Tuning an antibody against a HicB family antitoxin

The target is a HicB family antitoxin from a type II toxin-antitoxin system of Euryarchaeota. Its binding site combines a helical face, carrying both charged and hydrophobic side chains, with neighboring strands and loops.

Target sequence: MEYRIRLKKGRDGYYVAQCLEVPGAISQGRTKAEALRNAKEALQLVLEVLREDARKGEVARVRVNA

Starting antibody Fv: VH: EVQLVQSGAEVKKPGESLKISCKGSGYNFAGSIMGWVRQMPGKGLEWMGIIYPYASATRYSPSFQGQVTISADKSISTAYLQWSSLKASDTAMYYCARRINSDSEGDFWGQGTLVTVSS VL: DIVMTQSPDSLAVSLGERATINCKSSQSLFDSDEDENYLAWYQQKPGQPPKLLIYWASKLGSGVPDRFSGSGSGTDFTLTISSLQAEDVAVYYCQQYLKLIATFGQGTKVEIK

This is the structural model for those sequences.
Amino acid sequence: MEYRIRLKKGRDGYYVAQCLEVPGAISQGRTKAEALRNAKEALQLVLEVLREDARKGEVARVRVNA
Amino acid sequence: EVQLVQSGAEVKKPGESLKISCKGSGYNFAGSIMGWVRQMPGKGLEWMGIIYPYASATRYSPSFQGQVTISADKSISTAYLQWSSLKASDTAMYYCARRINSDSEGDFWGQGTLVTVSS
Amino acid sequence: DIVMTQSPDSLAVSLGERATINCKSSQSLFDSDEDENYLAWYQQKPGQPPKLLIYWASKLGSGVPDRFSGSGSGTDFTLTISSLQAEDVAVYYCQQYLKLIATFGQGTKVEIK
């Protein structure tokens, strides 16, 4: 499954990378490649925790008007 | 300057609780995966688990799952390793370390916290 | 978990001679998206935390002398010290970091013969 990462250059020349679909996955790096790798690893860990939490309860599906 | 500074050595008895700390500075602590490594006397290195502080997302190595708690307070850039009931077999050196960053900079390790558990 | 196995467990080498340490992983460490092998080598001296020597199987860490080199791919990796110096007496660990929970080899102690 693909996720979208927003890249933006910050004040000190570092890149900030944030997942659009999972905003809790945000990191930075000195290069674009580093920032992307860090954000990908953060995303992987966050998704693993969310999947583990979902197994502990009931999951319902809802439709929203965007 | 990137630094990871750990709390001081501990001498404890079996059954006591303990919480040791690792304070990061000079880098984006909240956005960096880091964790704890155990080294028993005369033995090798073993990752115990990791945390992504921004989301408080943790993952433990199977042999440490349920044995320790890893946490962080990103407002003070500090990670913790905690036991609810120490055993003599918990006697070891404990390092905090940032997960390897594969750009040409090295990874960063704390200086270590020696925990001695004896009756 | 990915099991990392080093050989030998200990090694005695004369000053100025070559030291070679092998590391095998239970799974391939190659990631085709990164086009890299997620294998690192660490040096640890008594009373000190580990120091990164090699990352991506073959790339030197910052400030690491060029007598250290890494090679290999997939499941088989090698650390070479081309001309052993007195300050190289240490325990050396390979580590996979392909998985978020990394694992170390058991370590190889290098001594002066």

All structures and binding effects described here come from computational prediction, not from laboratory experiments. Binder residues carry H: for the heavy chain or L: for the light chain, and target residues have no prefix. Numbering runs sequentially along each chain.

Round 1 makes L:Leu100Ile in CDR-L3, where the leucine rests against Glu41, Gln44 and Leu45. Relative to the starting design, would this be expected to raise or lower binding?

Prediction: Lower it, most likely, so the start remains the running best. The complex cannot be modelled reliably, leaving no contacts to explain the drop.

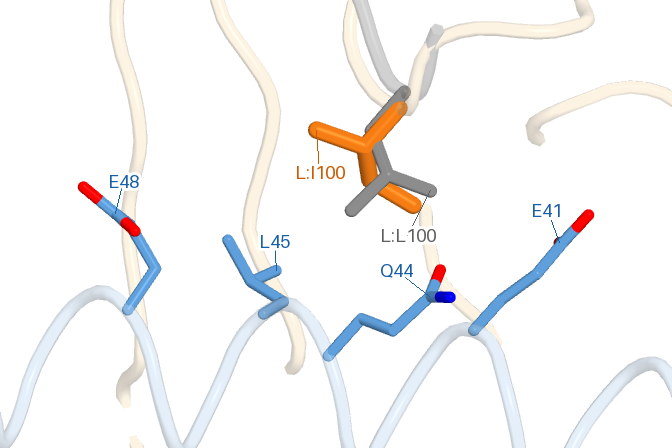
L:Leu100Ile is shown with the old side chain gray, the new one orange, and target residues Glu41, Gln44, Leu45 and Glu48 blue. These views use one predicted model apiece and draw its polar contacts as dashes; some don't hold up in repeat predictions, and the text doesn't count them.

Round 2 pairs H:Gly31Leu in CDR-H1 with H:Arg99Lys in CDR-H3. The glycine backbone hydrogen-bonds to Ser27, and the arginine forms a salt bridge with Glu41. In your opinion, does the pair push predicted affinity up or down?

Prediction: Up, and both mutations join the running best. Both interactions survive, while H:Leu31 adds packing against Ile26 and Ser27. H:Asn101 gains a hydrogen bond to the Arg37 backbone, though H:Asn28 lets go of Gln28. Covering the strand with a hydrophobic side chain may help, but neither mutation is tested alone.

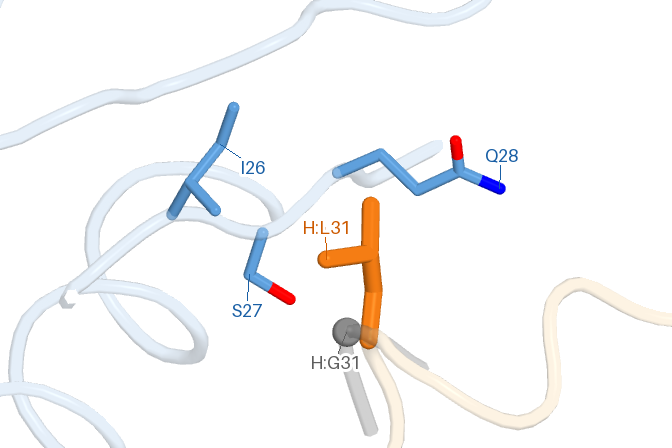
H:Gly31Leu is shown beside Ile26, Ser27 and Gln28.

Round 3 combines H:Lys99His with L:Glu34Tyr in CDR-L1. The old residues form salt bridges with Glu41 and Arg37, respectively. Keep or toss, in terms of predicted binding?

Prediction: Toss; modelled binding worsens sharply. No dependable structure emerges, although giving up charge at both salt bridges is a plausible cause.

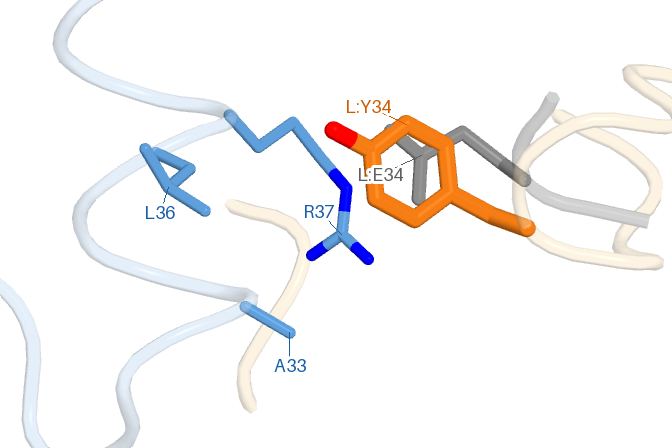
L:Glu34Tyr is shown with Ala33, Leu36 and Arg37.

Round 4 makes H:Asp107Ser, at a CDR-H3 position with no lasting target contact. Relative to the running best, would it be expected to raise or lower binding?

Prediction: Neither; binding likely stays about the same, and the aspartate is retained. The serine does not engage the target either, and a new backbone hydrogen bond from H:Ser104 to target Glu34 brings no evident benefit.

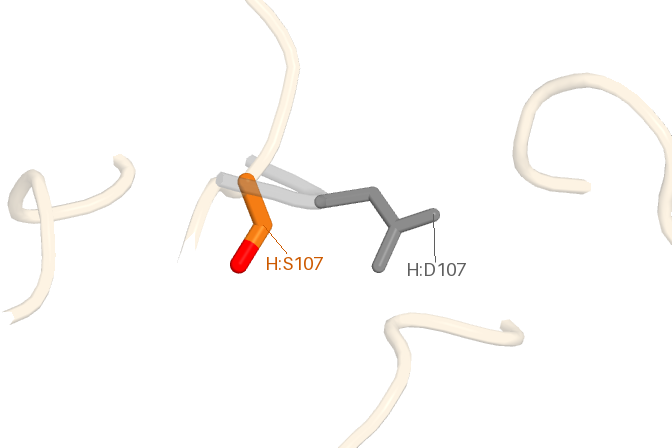
H:Asp107Ser is shown with no target residue near enough to draw.

Round 5 brings H:Tyr52Gln and L:Glu34Asp. The CDR-H2 tyrosine hydrogen-bonds to the Gly24 and Ile26 backbone and leans on Ala42 and Val46, while the glutamate pairs with Arg37. Would you say computed affinity goes up or down?

Prediction: Up, and both are carried forward. H:Gln52 keeps the backbone bonds without the ring's packing, and L:Asp34 keeps the salt bridge. H:Ile33 now reaches Leu45, H:Ala55 meets Gly24, and L:Asp31 pairs with Lys40. The smaller side chains may together let the loops settle more snugly.

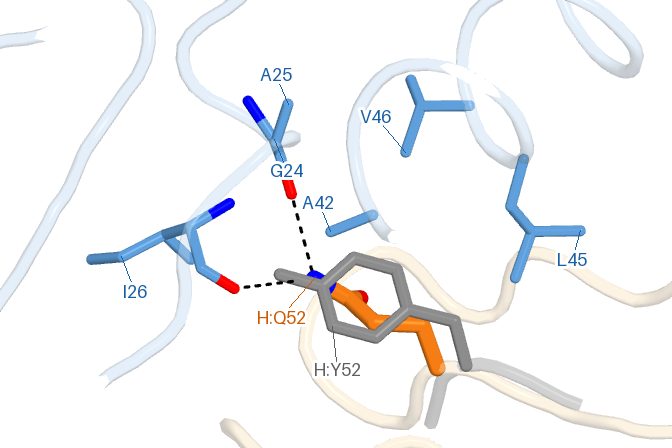
H:Tyr52Gln is shown among Gly24, Ala25, Ile26, Ala42, Leu45 and Val46.

Round 6 tries H:Gln52Val with H:Asp103Lys. The glutamine bonds to the Gly24 and Ile26 backbone, and the CDR-H3 aspartate lies against target Glu34, another negative charge. For modelled binding, keep or toss?

Prediction: Toss; expected binding is far weaker. The binder's placement is too uncertain to read. Valine's side chain cannot hydrogen-bond, which may outweigh any benefit of the charge reversal.

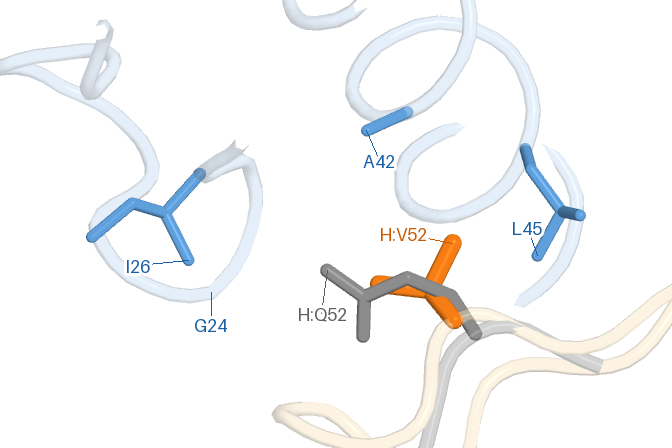
H:Gln52Val is shown with Gly24, Ile26, Ala42 and Leu45.

Round 7 makes H:Ser102Lys and L:Asp33Gln. The CDR-H3 serine touches Arg37 and hydrogen-bonds to Asn38, and the CDR-L1 aspartate forms a salt bridge with Lys40. Would these be expected to raise or lower binding against the running best?

Prediction: Lower it, most likely, so both are dropped. H:Lys102 still touches Arg37 but loses the Asn38 bond, and L:Gln33 holds Lys40 by a hydrogen bond only. Making the binder more positive probably suits this basic patch poorly.

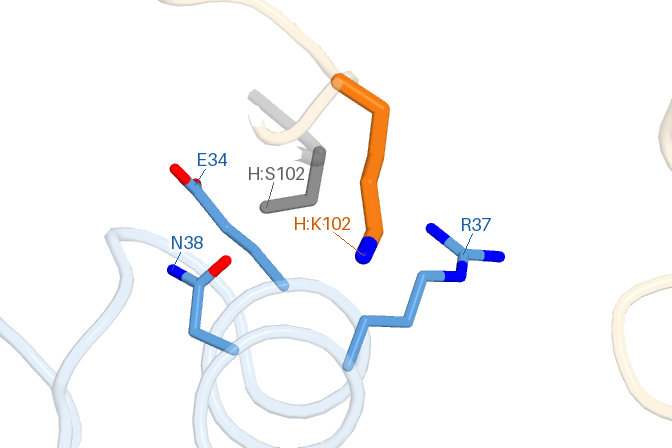
H:Ser102Lys is shown near target Glu34, Arg37 and Asn38.

Round 8 couples H:Ser102Asp with L:Leu100Gly. The serine contacts Arg37 and Asn38, and the leucine now lies across Gln44, Leu45 and Glu48. What is your view: does predicted affinity move up or down?

Prediction: Down, by a lot, and neither is kept. H:Asp102 gains a salt bridge with Arg37 but sits close to the like charge of target Glu34, while L:Gly100 makes no stable contact. Lost packing and added repulsion could both contribute.

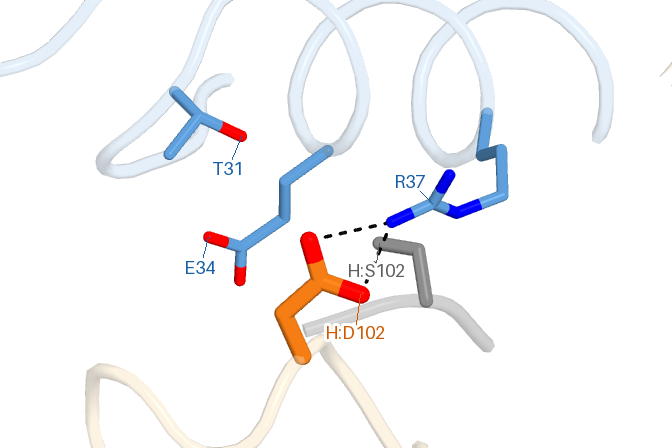
H:Ser102Asp is shown with target Thr31, Glu34 and Arg37, the old binder superimposed on the new pose.

Round 9 makes H:Glu105Asp in CDR-H3, where the glutamate lies against Arg30 in a salt bridge. Keep or toss, judging by computed binding?

Prediction: Either. Computed binding is essentially unaffected, and the running best stands. The shorter aspartate loses Arg30, but new packing of H:Arg59 against Glu48 and H:Ser102 against target Glu34 may compensate.

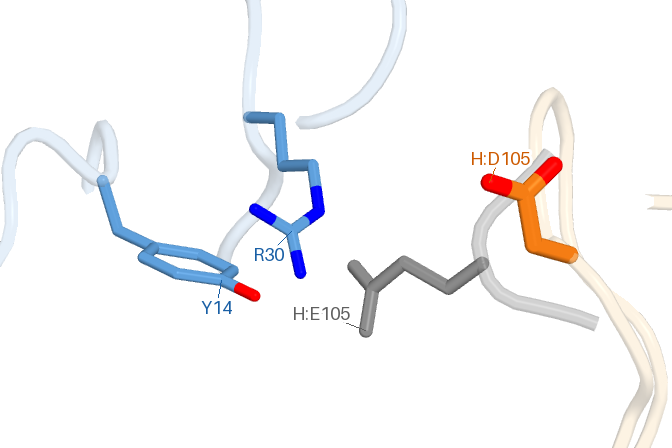
H:Glu105Asp is shown beside Tyr14 and Arg30.

Round 10 introduces H:Tyr54Ile and L:Leu100Glu. The CDR-H2 tyrosine covers Gly24 and Ile26, and the leucine contacts Gln44, Leu45 and Glu48. Compared with the running best, would you expect them to raise or lower binding?

Prediction: Lower it greatly, most likely; both are discarded. H:Ile54 touches only Ile26, H:Gln52 loses its bond to Gly24, and L:Glu100 trades packing for a negative charge near Glu48. Either mutation could account for the decline.

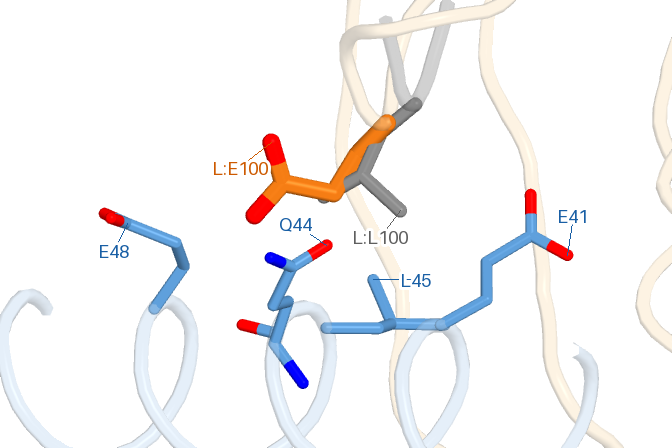
L:Leu100Glu is shown with Glu41, Gln44, Leu45 and Glu48.

Round 11 pairs H:Ile33Thr with H:Glu105Tyr. The CDR-H1 isoleucine sits on Glu41 and Leu45, and the glutamate pairs with Arg30. Do you think modelled affinity goes up or down?

Prediction: Down, steeply, so the running best is unchanged. H:Thr33 hydrogen-bonds to Glu41 but leaves Leu45. H:Tyr105 rests on Tyr14 and Arg30 without a salt bridge, and L:Asp31 loses Lys40. Since losing the Arg30 bridge is tolerated in round 9, suspicion falls more on the threonine, though it is not isolated.

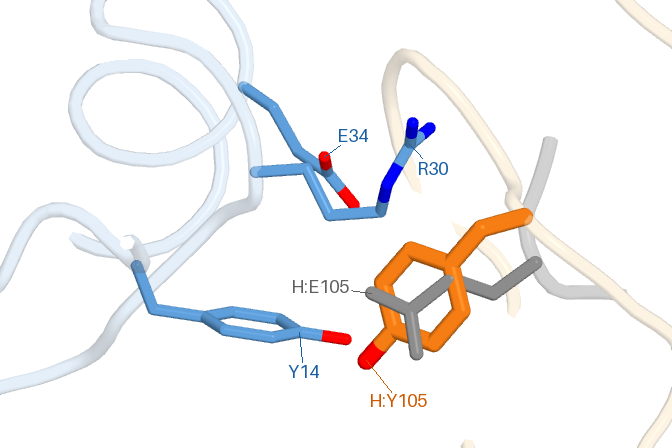
H:Glu105Tyr is shown with target Tyr14, Arg30 and Glu34.

Round 12 makes H:Ser102Ala and L:Asp34Tyr. Both old residues touch Arg37, the aspartate through a salt bridge, and the serine also bonds to Asn38. On predicted binding, keep or toss?

Prediction: Either. Predicted binding barely moves, and neither is adopted. H:Ala102 touches target Glu34 and Arg37 and bonds to Asn38 through its backbone. L:Tyr34 lies against Arg37 while L:Glu36 takes over the salt bridge, perhaps cushioning the change, although H:Asn101 loses its Asn38 bond and L:Asp31 its Lys40 bridge. Tolerance of this tyrosine hints that H:His99 is the larger problem in round 3, albeit in a different background.

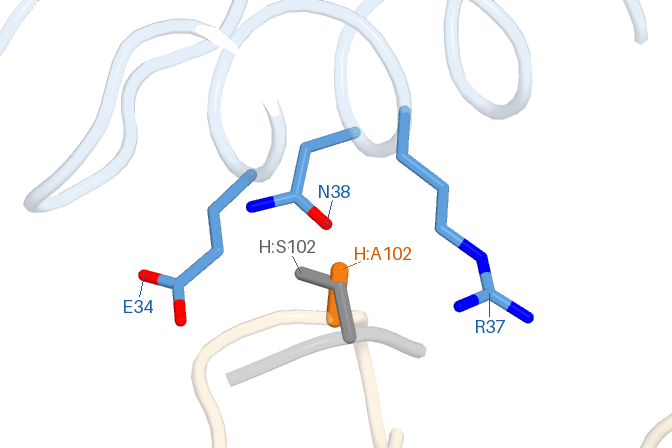
H:Ser102Ala is shown beside target Glu34, Arg37 and Asn38.

Round 13 makes H:Tyr54Ser, replacing the ring over Gly24 and Ile26. Relative to the running best, would this be expected to raise or lower binding?

Prediction: Lower it, most likely by a wide margin, so the tyrosine stays. Serine only grazes those residues, and H:Gln52 loses its Gly24 bond, as in round 10. The ring appears both to cover this surface and to steady its neighbor's hydrogen bond.

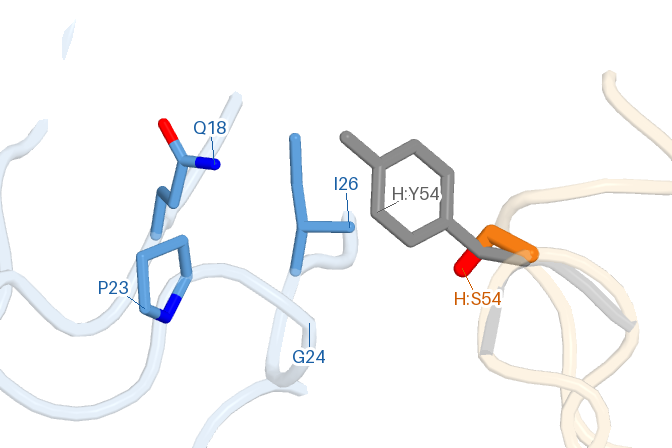
H:Tyr54Ser is shown with Gln18, Pro23, Gly24 and Ile26.

Round 14 tries H:Ile51Ala in CDR-H2, where the isoleucine only brushes Leu45. In your opinion, is computed affinity pushed up or down?

Prediction: Down, and the mutation is set aside. Alanine's contact is just as marginal. Elsewhere, H:Glu105 loses its Arg30 salt bridge while H:Asn28 and H:Ser102 gain packing. These contacts do not clearly explain the result; the isoleucine may support the loop from within.

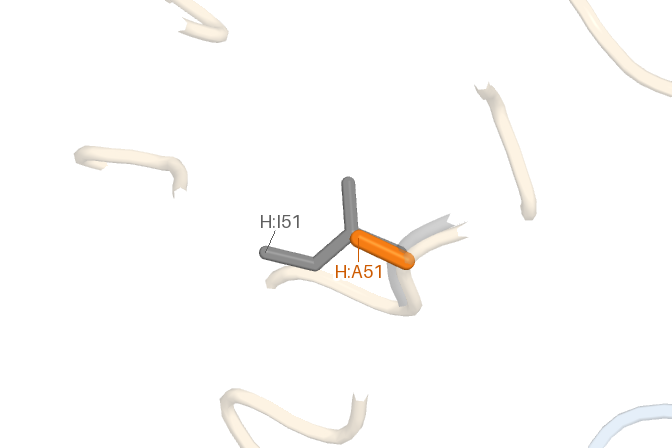
H:Ile51Ala is shown with no target residue in drawing range.

Round 15 combines H:Ile33Asn with H:Arg59Ile. The old isoleucine contacts Glu41 and Leu45, and the CDR-H2 arginine forms a salt bridge with Glu48. Keep or toss, for expected binding?

Prediction: Toss; computed binding is much worse. H:Asn33 swaps its packing for a hydrogen bond to Glu41, while H:Ile59 touches Leu45, Glu48 and Val49 but cannot pair charges. The echo of round 11 suggests that a polar residue is a poor substitute for H:Ile33, though the lost salt bridge may matter too.

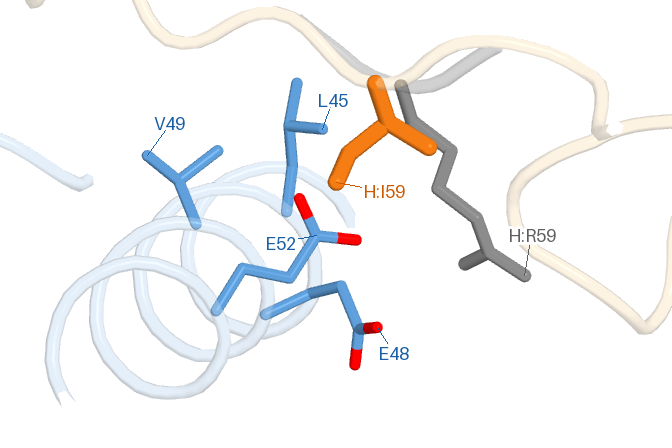
H:Arg59Ile is shown with Leu45, Glu48, Val49 and Glu52.

Round 16 makes H:Ala57Leu in CDR-H2, where the alanine nestles against Leu45 and Val46. Would you expect this to raise or lower binding relative to the running best?

Prediction: Lower it, most likely, so the alanine remains. Leucine additionally reaches Val49, but H:Gln52 loses its Ile26 bond and H:Ala55 leaves Gly24. The extra bulk probably nudges the loop out of position.

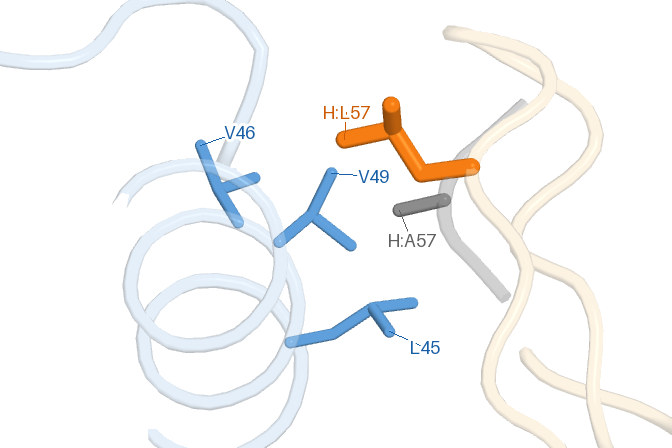
H:Ala57Leu is shown against Leu45, Val46 and Val49.

Round 17 makes H:Ser102Gly, replacing the serine that touches Arg37 and bonds to Asn38. Would you say predicted affinity goes up or down?

Prediction: Up, making this the new running best. Glycine scarcely meets Arg37, but the H:Ser104 backbone bonds to target Glu34, and the close like-charge approach between H:Asp103 and that glutamate disappears. Glycine's flexibility may let the loop rearrange. Because the same H:Ser104 bond brings no gain in round 4, relief of repulsion seems the likelier explanation.

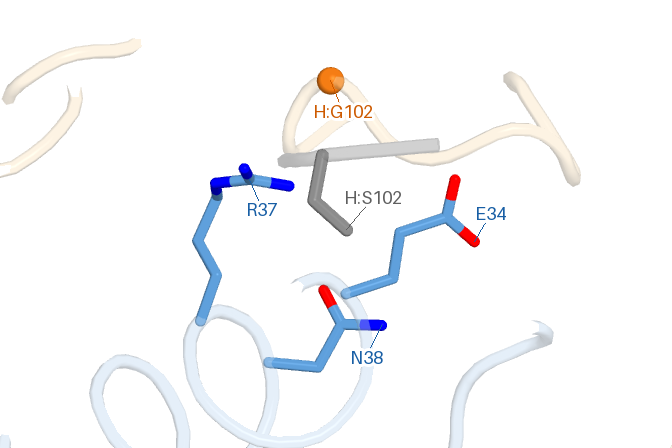
H:Ser102Gly is shown with target Glu34, Arg37 and Asn38.

The overall best design carries H:Gly31Leu, H:Tyr52Gln, H:Arg99Lys, H:Ser102Gly and L:Glu34Asp. It is predicted to bind far better than the start, and its interface is modelled with confidence.

Final sequence: VH: EVQLVQSGAEVKKPGESLKISCKGSGYNFALSIMGWVRQMPGKGLEWMGIIQPYASATRYSPSFQGQVTISADKSISTAYLQWSSLKASDTAMYYCARKINGDSEGDFWGQGTLVTVSS VL: DIVMTQSPDSLAVSLGERATINCKSSQSLFDSDDDENYLAWYQQKPGQPPKLLIYWASKLGSGVPDRFSGSGSGTDFTLTISSLQAEDVAVYYCQQYLKLIATFGQGTKVEIK

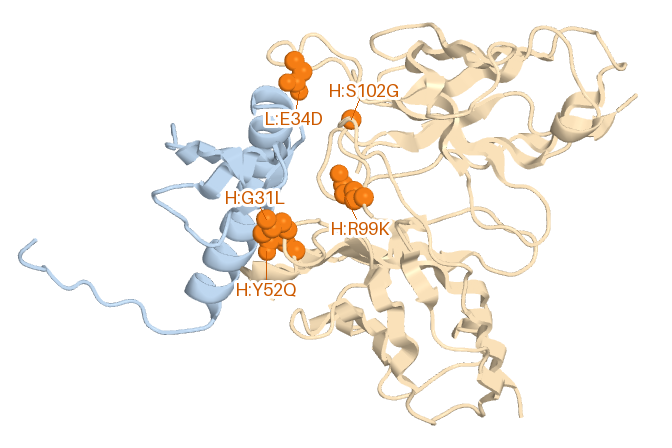
The whole final complex is shown with the target pale blue, the binder pale orange, and side chains that differ from the start as orange spheres.

Along the target's loop and strand from Gly24 to Gln28, the predictions favor hydrophobic cover from H:Leu31, an aromatic ring at H:Tyr54, and a side chain that hydrogen-bonds to the target backbone, as H:Gln52 does. Around Leu45 they favor closely fitted nonpolar residues: H:Ile33, L:Leu100, the small H:Ala57 and the unvaried H:Ile50.

The target's helical charges are best met, in these models, by opposite ones: H:Lys99 for Glu41, H:Arg59 for Glu48, L:Asp33 for Lys40 and L:Asp34 for Arg37. In CDR-H3, a flexible H:Gly102 is favored, with polar neighbors bonding to target Glu34 and Asn38, while the Arg30 salt bridge appears dispensable.

Single mutations argue against shrinking H:Tyr54 or H:Ile51, enlarging H:Ala57, or changing the branching of L:Leu100. Less certainly, since the evidence comes from paired mutations, the predictions also disfavor polar replacements beside Leu45 and a more positive surface facing Arg37 and Lys40.